Engineer: The target is a secreted protein from Streptosporangiales, possibly just one domain of it.

Target sequence: MTRSLAGMLLAATVATGVLVGTPTAASASEASTTSRPHLLDYKIYFGKCEDTCRIKVRIKNVSRKRLYDVSLNARLWVNGKKVGACYDYVGSIRPKGVRWAGCTVRSAKLAQLWTRYLDGEIDFNTRTKTNVHYEWYS

Starting minibinder: MKRASVDQEFSAESVVEDNIISMLSSLPDDDFEILLEYFDKDSAEIIRKARKSGNKSPLKKLSKDTMKRILRVLRQLEEQ

Computed backbone of the complex, before any changes:
């Protein structure tokens, strides 16, 4: 069950405009800022998502550089309504390393919508936008 | 700080069927057989097929009420 619609194959949409860059240390080391590739890949998964909602992210450092101060900010919508957000500080990821990150959205609005779903009043369609911050020495 | 940094954003979506498959797949076999007792024979076979394959497509045959009953029973089993 690791195939969320986030992997949606339109992941190409995010990466398409991003210089198609191979995330190699070579393009990040001596290249100007205009040639820097992205240094990490990640994929979003929903964990248990009911009256609270776990958002998990598999983060892979695809570069030869250590990544620092990696953090995750996730926002959650249910049926197009924002229901909350959560945060996870990941820390560092060694070159070519993989870290799992995640956080749980808890809010009265989310719990209320879940109860209404169980009562048959509404659908329950989730969407998350997840921001990952990271740093490296160039 | 003399570091480069970036903020990168991605999106993911999920529908209830995806959540149901995830929960069914992680359910112990004994609990799963208990869950099936809450459904008629035809619905139970569809649920079993979906769990076995890990594929949500069979669930599309179920009514919305049946889908919500699956979720309700899953919640009950978790609380035991």
């Amino acid at each position: 069950m690791t195939r969320s619609l986030a992997g949606m194959l339109l992941a190409a949409t995010v990466a398409t405009g991003v210089l198609v860059g191979t995330p190699t240390a070579a393009s990040a080391s001596e290249a100007s800022t205009t040639s820097r590739p992205h240094l990490l890949d990640y994929k979003i998964y929903f964990g248990k998502c009911e009256d609270t909602c776990r958002i998990k992210v598999r983060i892979k450092n695809v570069s030869r550089k250590r990544l620092y101060d990696v953090s995750l900010n996730a926002r959650l919508w249910v049926n197009g309504k924002k229901v909350g957000a959560c945060y996870d500080y990941v820390g560092s990821i060694r070159p070519k390393g993989v870290r799992w990150a995640g956080c749980t959205v808890r809010s009265a609005k989310l719990a209320q919508l879940w109860t209404r779903y169980l009562d048959g009043e509404i659908d329950f369609n989730t969407r998350t936008k997840t921001n990952v911050h990271y740093e490296w020495y160039s | 700080m003399k570091r480069a940094s970036v903020d990168q954003e991605f999106s993911a979506e999920s529908v209830v069927e995806d959540n149901i498959i995830s929960m069914l797949s992680s359910l112990p076999d004994d609990d799963f057989e208990i869950l099936l007792e809450y459904f008629d024979k035809d619905s139970a076979e569809i649920i079993r097929k979906a769990r076995k394959s890990g594929n949500k497509s069979p669930l599309k045959k179920l009514s919305k009420d049946t889908m919500k009953r699956i979720l309700r029973v899953l919640r009950q089993l978790e609380e035991q």

Analyst: Every structure and binding outcome here is computed, not measured.

Engineer: On the binder's strand, A4 pairs with target W136, and E9 forms a salt bridge with target R75. Would A4→L + E9→R raise or lower binding?

Analyst: Neither, the prediction says, so the starting design stays. L4 keeps the backbone pairing, while R9 loses the bridge and rests on target N131. That bridge seems dispensable.

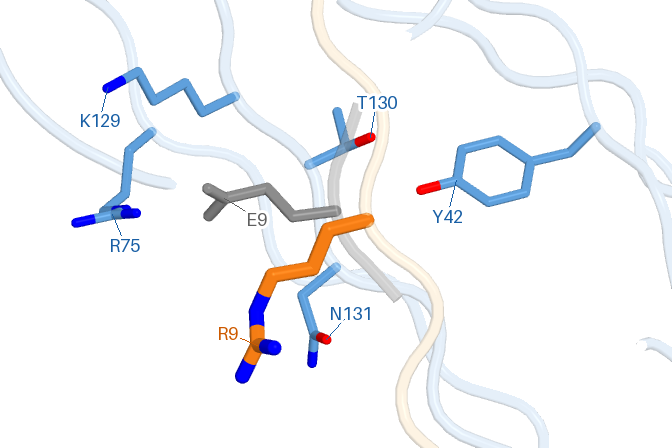
E9→R near target R75 and N131, with the old side chain gray, the new one orange and target residues blue. In every panel, a dashed line is a polar contact in that particular model; some don't hold up in repeat predictions, and the text doesn't count them.

Engineer: Binder D7 lies against target N131 and hydrogen-bonds to H133. Does D7→T do anything?

Analyst: Yes, it strengthens predicted binding and is carried forward. T7 keeps the hydrogen bond and the N131 contact. Threonine's branched side chain favors strands, which may steady the pairing.

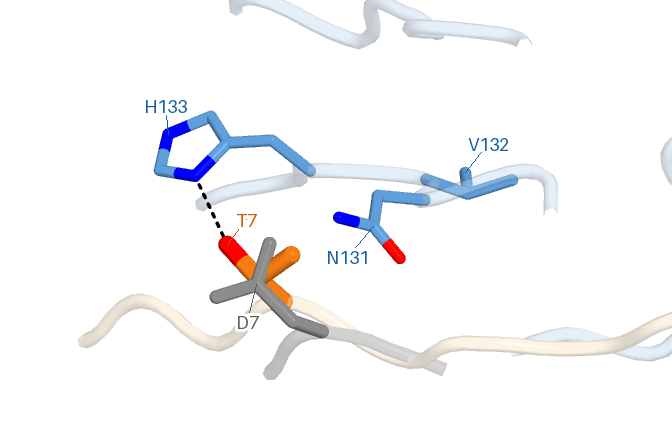
D7→T beside target N131, V132 and H133.

Engineer: Binder S5 touches target E135, S11 grazes I44, S14 meets F46 and T126, and E78 pairs with K48. Better or worse after S5→H + S11→F + S14→V + E78→W?

Analyst: Worse, in the prediction. No reliable pose emerges, so the cause is unclear.

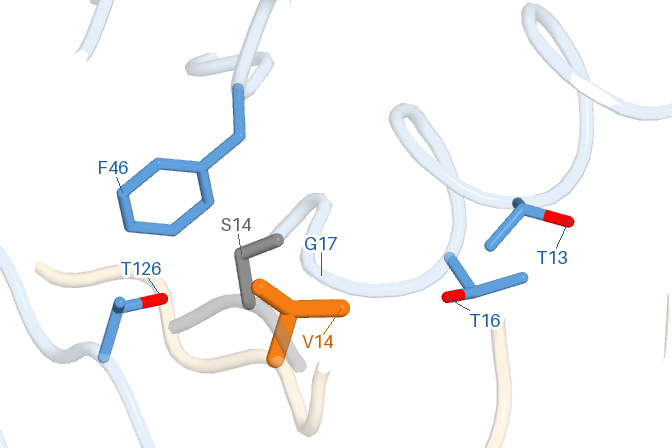
S14→V near target F46 and T126.

Engineer: Binder A12 sits on target I44 and pairs with T128, while K68 brushes G120. Is A12→Q + K68→H worth it?

Analyst: Probably not; binding is predicted to fall. The placement is uncertain, and either substitution could be responsible.

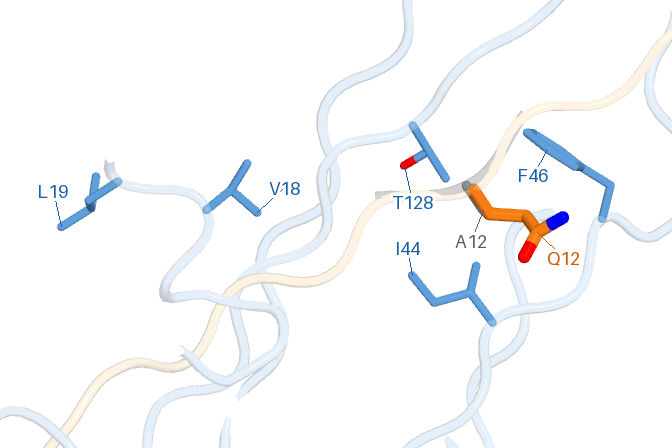
A12→Q near target I44, F46 and T128.

Engineer: Binder K2 and A4 pair with target S138 and W136, S5 touches E135, and M23 barely reaches E50. Is K2→H + A4→G + S5→T + M23→H stronger or weaker?

Analyst: Stronger, as modelled, and it becomes the best design so far. The strand slides two residues along the target: H2 pairs with W136, G4 with Y134, and T5 touches N131. On the binder's first helix, H23 hydrogen-bonds to target E50. The new alignment may fit better, but no single substitution can take the credit.

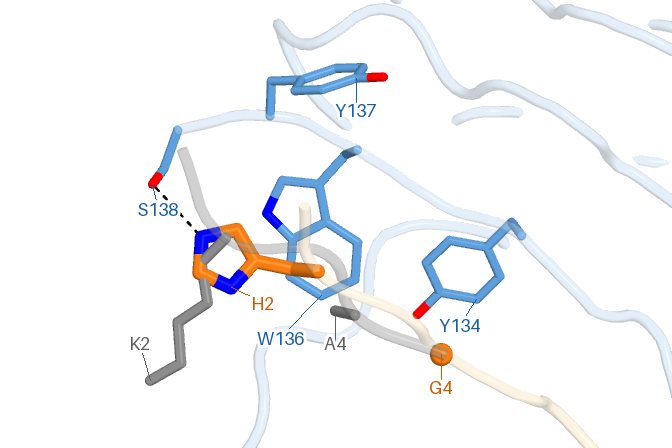
K2→H + A4→G near target Y134, W136 and S138, with the old binder laid onto the new pose.

Engineer: Binder R3 forms a salt bridge with target E135, T5 touches N131, F10 covers I44 and F46, and H23 bonds to E50. Is R3→V + T5→I + F10→G + H23→I favorable?

Analyst: No, predicted binding drops sharply, with no dependable pose. Removing a charge pair, a ring and a hydrogen bond together may be too much.

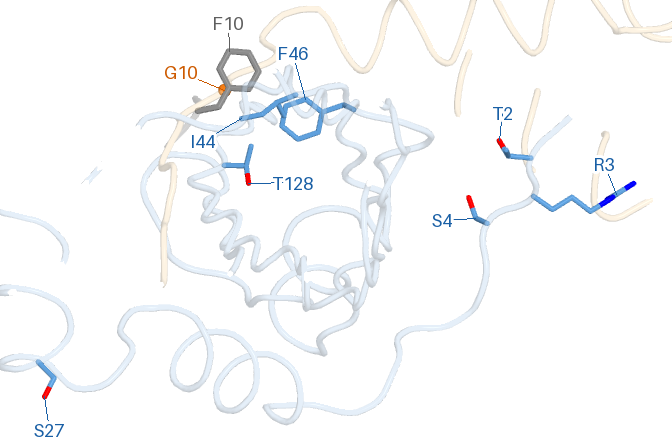
F10→G near target I44, F46 and T128.

Engineer: Again, binder T5 touches target N131 and H23 bonds to E50. Which way does T5→L + H23→Y move binding?

Analyst: Down, the prediction says. L5 adds contact with target H133 and Y23 keeps the bond, but binder R3 loses packing against H133 and E135. The strand's start may sit less snugly.

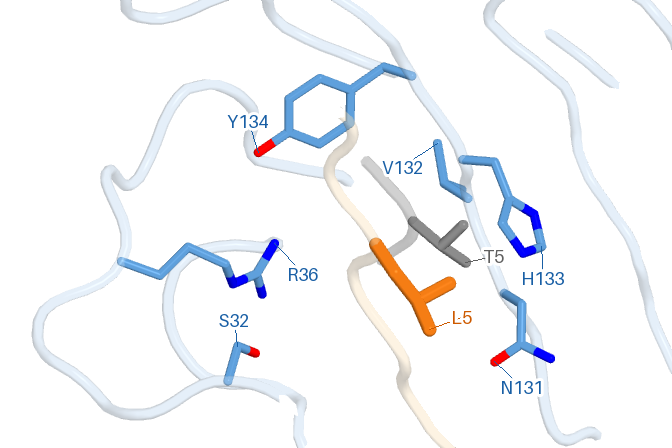
T5→L near target N131 and H133.

Engineer: Binder M1 rests on target E135 and Y137, and K68, on the last helix, on Y117 and G120. Does M1→N + K68→E have any effect?

Analyst: Yes, it greatly weakens predicted binding, and the pose is unresolved. Glutamate near target D119 could be repelled, though the loss of methionine may also matter.

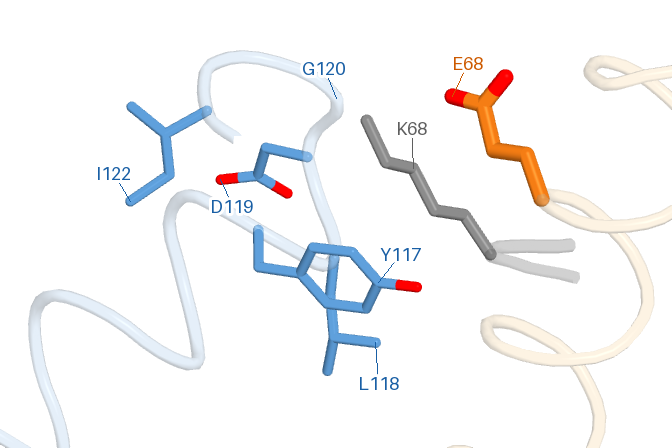
K68→E near target Y117, D119 and G120, with the mutant laid onto the earlier design's pose.

Engineer: With binder M1 on target E135 and Y137, is M1→V alone better or worse?

Analyst: Neither; predicted binding is similar, and M1 stays. Valine reaches both residues, so a smaller nonpolar group apparently suffices.

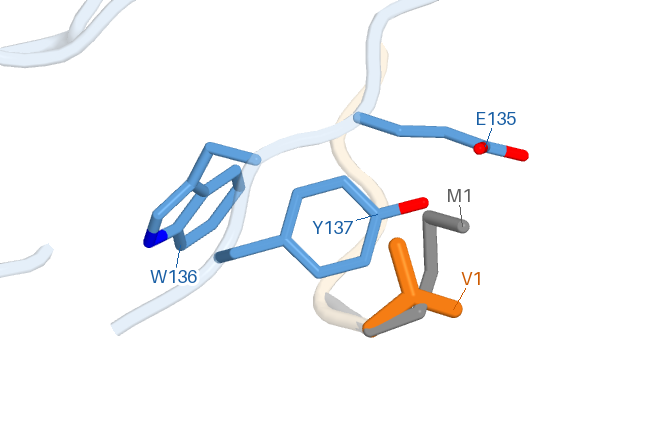
M1→V beside target E135 and Y137.

Engineer: Binder G4 pairs with target Y134, and E9 now forms a salt bridge with R127. Is G4→N + E9→M worthwhile?

Analyst: Probably not; a large loss is predicted. N4 pairs with target W136, and M9 lies on K129 and N131 without the bridge. The strand slips back toward its original alignment, which may explain the fall.

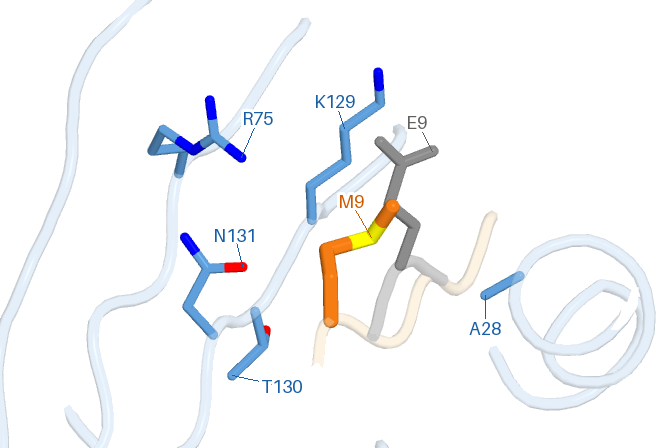
E9→M near target K129 and N131, with the old binder laid onto the new pose.

Engineer: Binder R3 meets target H133 and E135, and S11 touches R127. Does R3→P + S11→Q make a stronger or weaker binder?

Analyst: A weaker one, as computed. Q11 still touches R127, but P3 loses the salt bridge. The pose shifts, and binder V15 leaves target F46, C49 and F124. Proline suits strands poorly and may contribute.

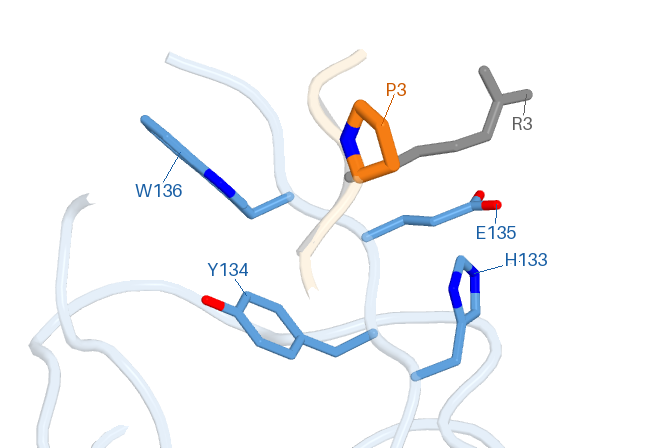
R3→P near target H133, Y134 and E135.

Engineer: Binder N19 hydrogen-bonds to the backbone of target C49, and L71 lies against W114 and L118. Is N19→T + L71→Y a favorable change?

Analyst: Yes, by prediction, and both are kept. T19 retains the bond and adds packing on C49. Y71 keeps leucine's contacts and hydrogen-bonds to target E50 and W114. Tyrosine plausibly suits this border between nonpolar and polar surface, though its share isn't isolated.

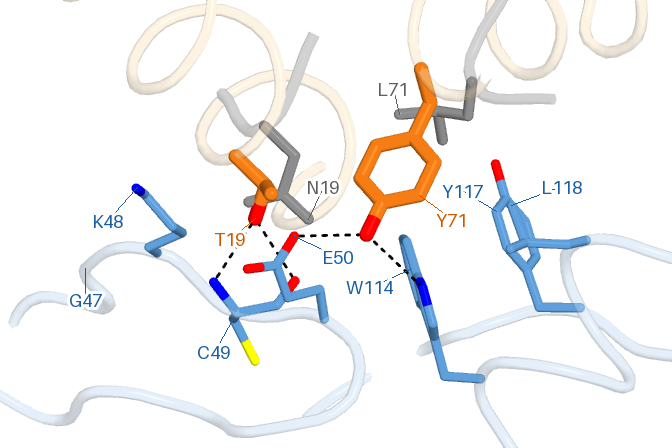
N19→T + L71→Y near target C49, E50, W114 and L118.

Engineer: Binder T5 touches target N131, E9 pairs with R127, E13 grazes N125, and V16 nestles against W114, Y117 and F124. Would T5→G + E9→K + E13→P + V16→R raise or lower binding?

Analyst: Lower it steeply, the prediction says, with no trustworthy pose. Arginine crowding the aromatic patch and lysine facing target R127 are both plausible causes.

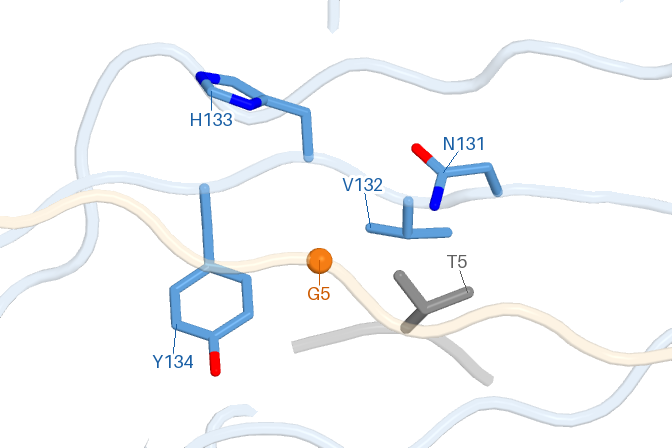
T5→G near target N131 and H133.

Engineer: Binder H2 hydrogen-bonds to target S138, F10 and A12 share F46, and K68 bonds to Y117's backbone. Does H2→F + F10→W + A12→Y + K68→R change anything?

Analyst: Yes, it weakens predicted binding. The strand pairing survives, but both of those hydrogen bonds go, and binder T19 loses packing on target C49 and E50. The added bulk may fit poorly.

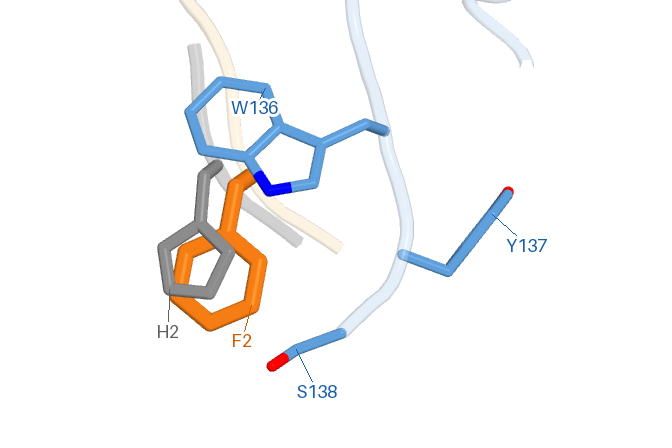
H2→F beside target W136, Y137 and S138.

Engineer: Binder M1 touches target Y137, V6 and Q8 lie on Y42, and R72 bonds to L118's backbone. Better or worse with M1→I + V6→T + Q8→N + R72→M?

Analyst: Worse, as modelled. I1, T6 and N8 keep their predecessors' contacts, while M72 barely reaches L118. Polar threonine may suit target L40 and Y42 less well, but the contacts don't settle it.

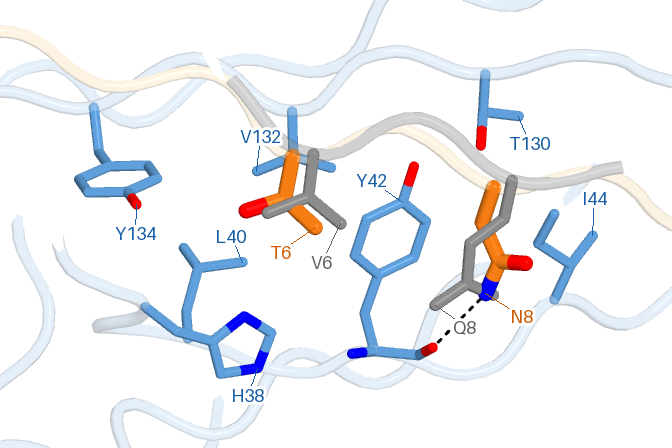
Q8→N + V6→T near target L40, Y42 and I44.

Engineer: Binder E13 hardly touches target N125, and K68 lies on Y117 and L118, bonding to Y117's backbone. Is E13→K + K68→I worth making?

Analyst: Probably, yes. A large gain is predicted, making this mutant the best design so far. K13 settles against N125, and I68 keeps the packing without the bond. Binder K64 gains contact with target Y117 and a bond to I122's backbone. Isoleucine likely suits this nonpolar patch, and K13 may suit nearby target D123's negative charge, but their effects can't be separated.

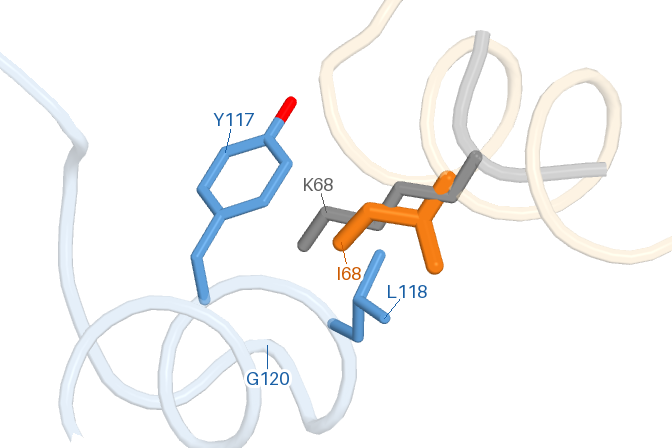
K68→I beside target Y117, L118 and G120.

Engineer: Binder V6 lies on target L40 and Y42 and pairs with V132, while A12 sits on F46. Is V6→P + A12→I stronger or weaker?

Analyst: Far weaker, by prediction. I12 keeps alanine's contacts, but P6 leaves L40, and binder T7 and Q8 lose hydrogen bonds to target N131 and T130. Proline, lacking a backbone NH, may disrupt the pairing.

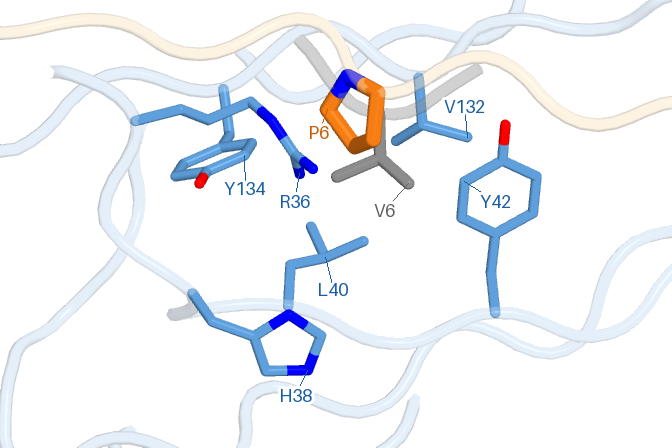
V6→P near target L40, Y42 and V132.

Engineer: Binder T5 now bonds to target H133, F10 covers I44 and F46, S22 grazes K48, and R72 forms a salt bridge with D119. Is T5→I + F10→Q + S22→L + R72→M favorable?

Analyst: It is predicted to be neutral and isn't kept. The H133 bond, position 10's contact with F46 and the bridge all go, while L22 packs against target G47 and K48. That gain may offset the losses, or they may matter little.

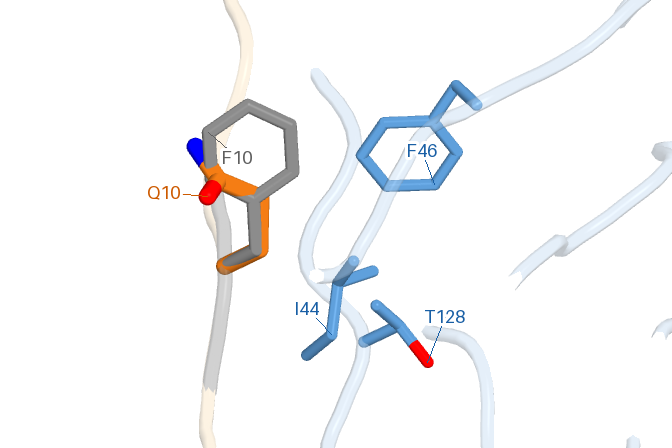
F10→Q near target I44, F46 and T128.

Engineer: Which design is best overall?

Analyst: The one carrying K2→H + A4→G + S5→T + D7→T + E13→K + N19→T + M23→H + K68→I + L71→Y. It is predicted to bind far better than the start, with a confidently modelled interface.

Final sequence: MHRGTVTQEFSAKSVVEDTIISHLSSLPDDDFEILLEYFDKDSAEIIRKARKSGNKSPLKKLSKDTMIRIYRVLRQLEEQ

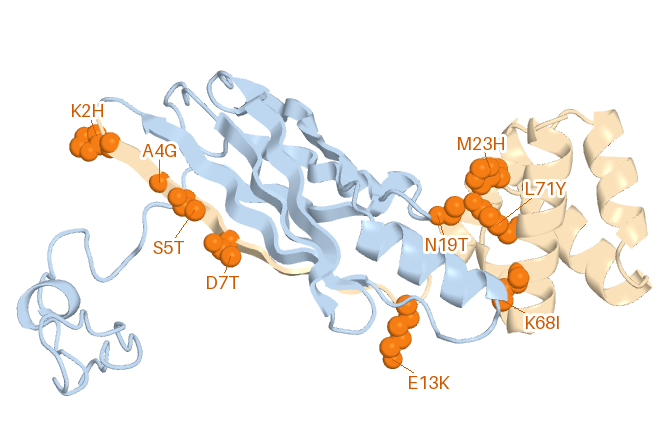
The final complex, with the target pale blue, the binder pale orange and side chains that differ from the start as orange spheres.

Engineer: What does this target want from a binder?

Analyst: The predictions favor a strand whose even positions, 2 to 12, pair backbone to backbone with the target from W136 down to T126. They favor histidine at binder position 2, glycine at 4, nonpolar valine at 6 and threonine at 7, with R3 and E9 facing target E135 and R127. F10 covers target I44 and F46, though its ring appears replaceable.

On the helices, they favor nonpolar V15, V16 and I68 against the target surface formed by F46, W114, Y117, L118 and F124. At its rim, binder T19, H23 and Y71 supply hydrogen bonds to target C49 and E50, while K64 pairs with D123 and K13 rests on N125.

They disfavor prolines in the strand, larger residues at 12, arginine at 16 and glutamate at 68, though each of those warnings comes from mutants with several substitutions.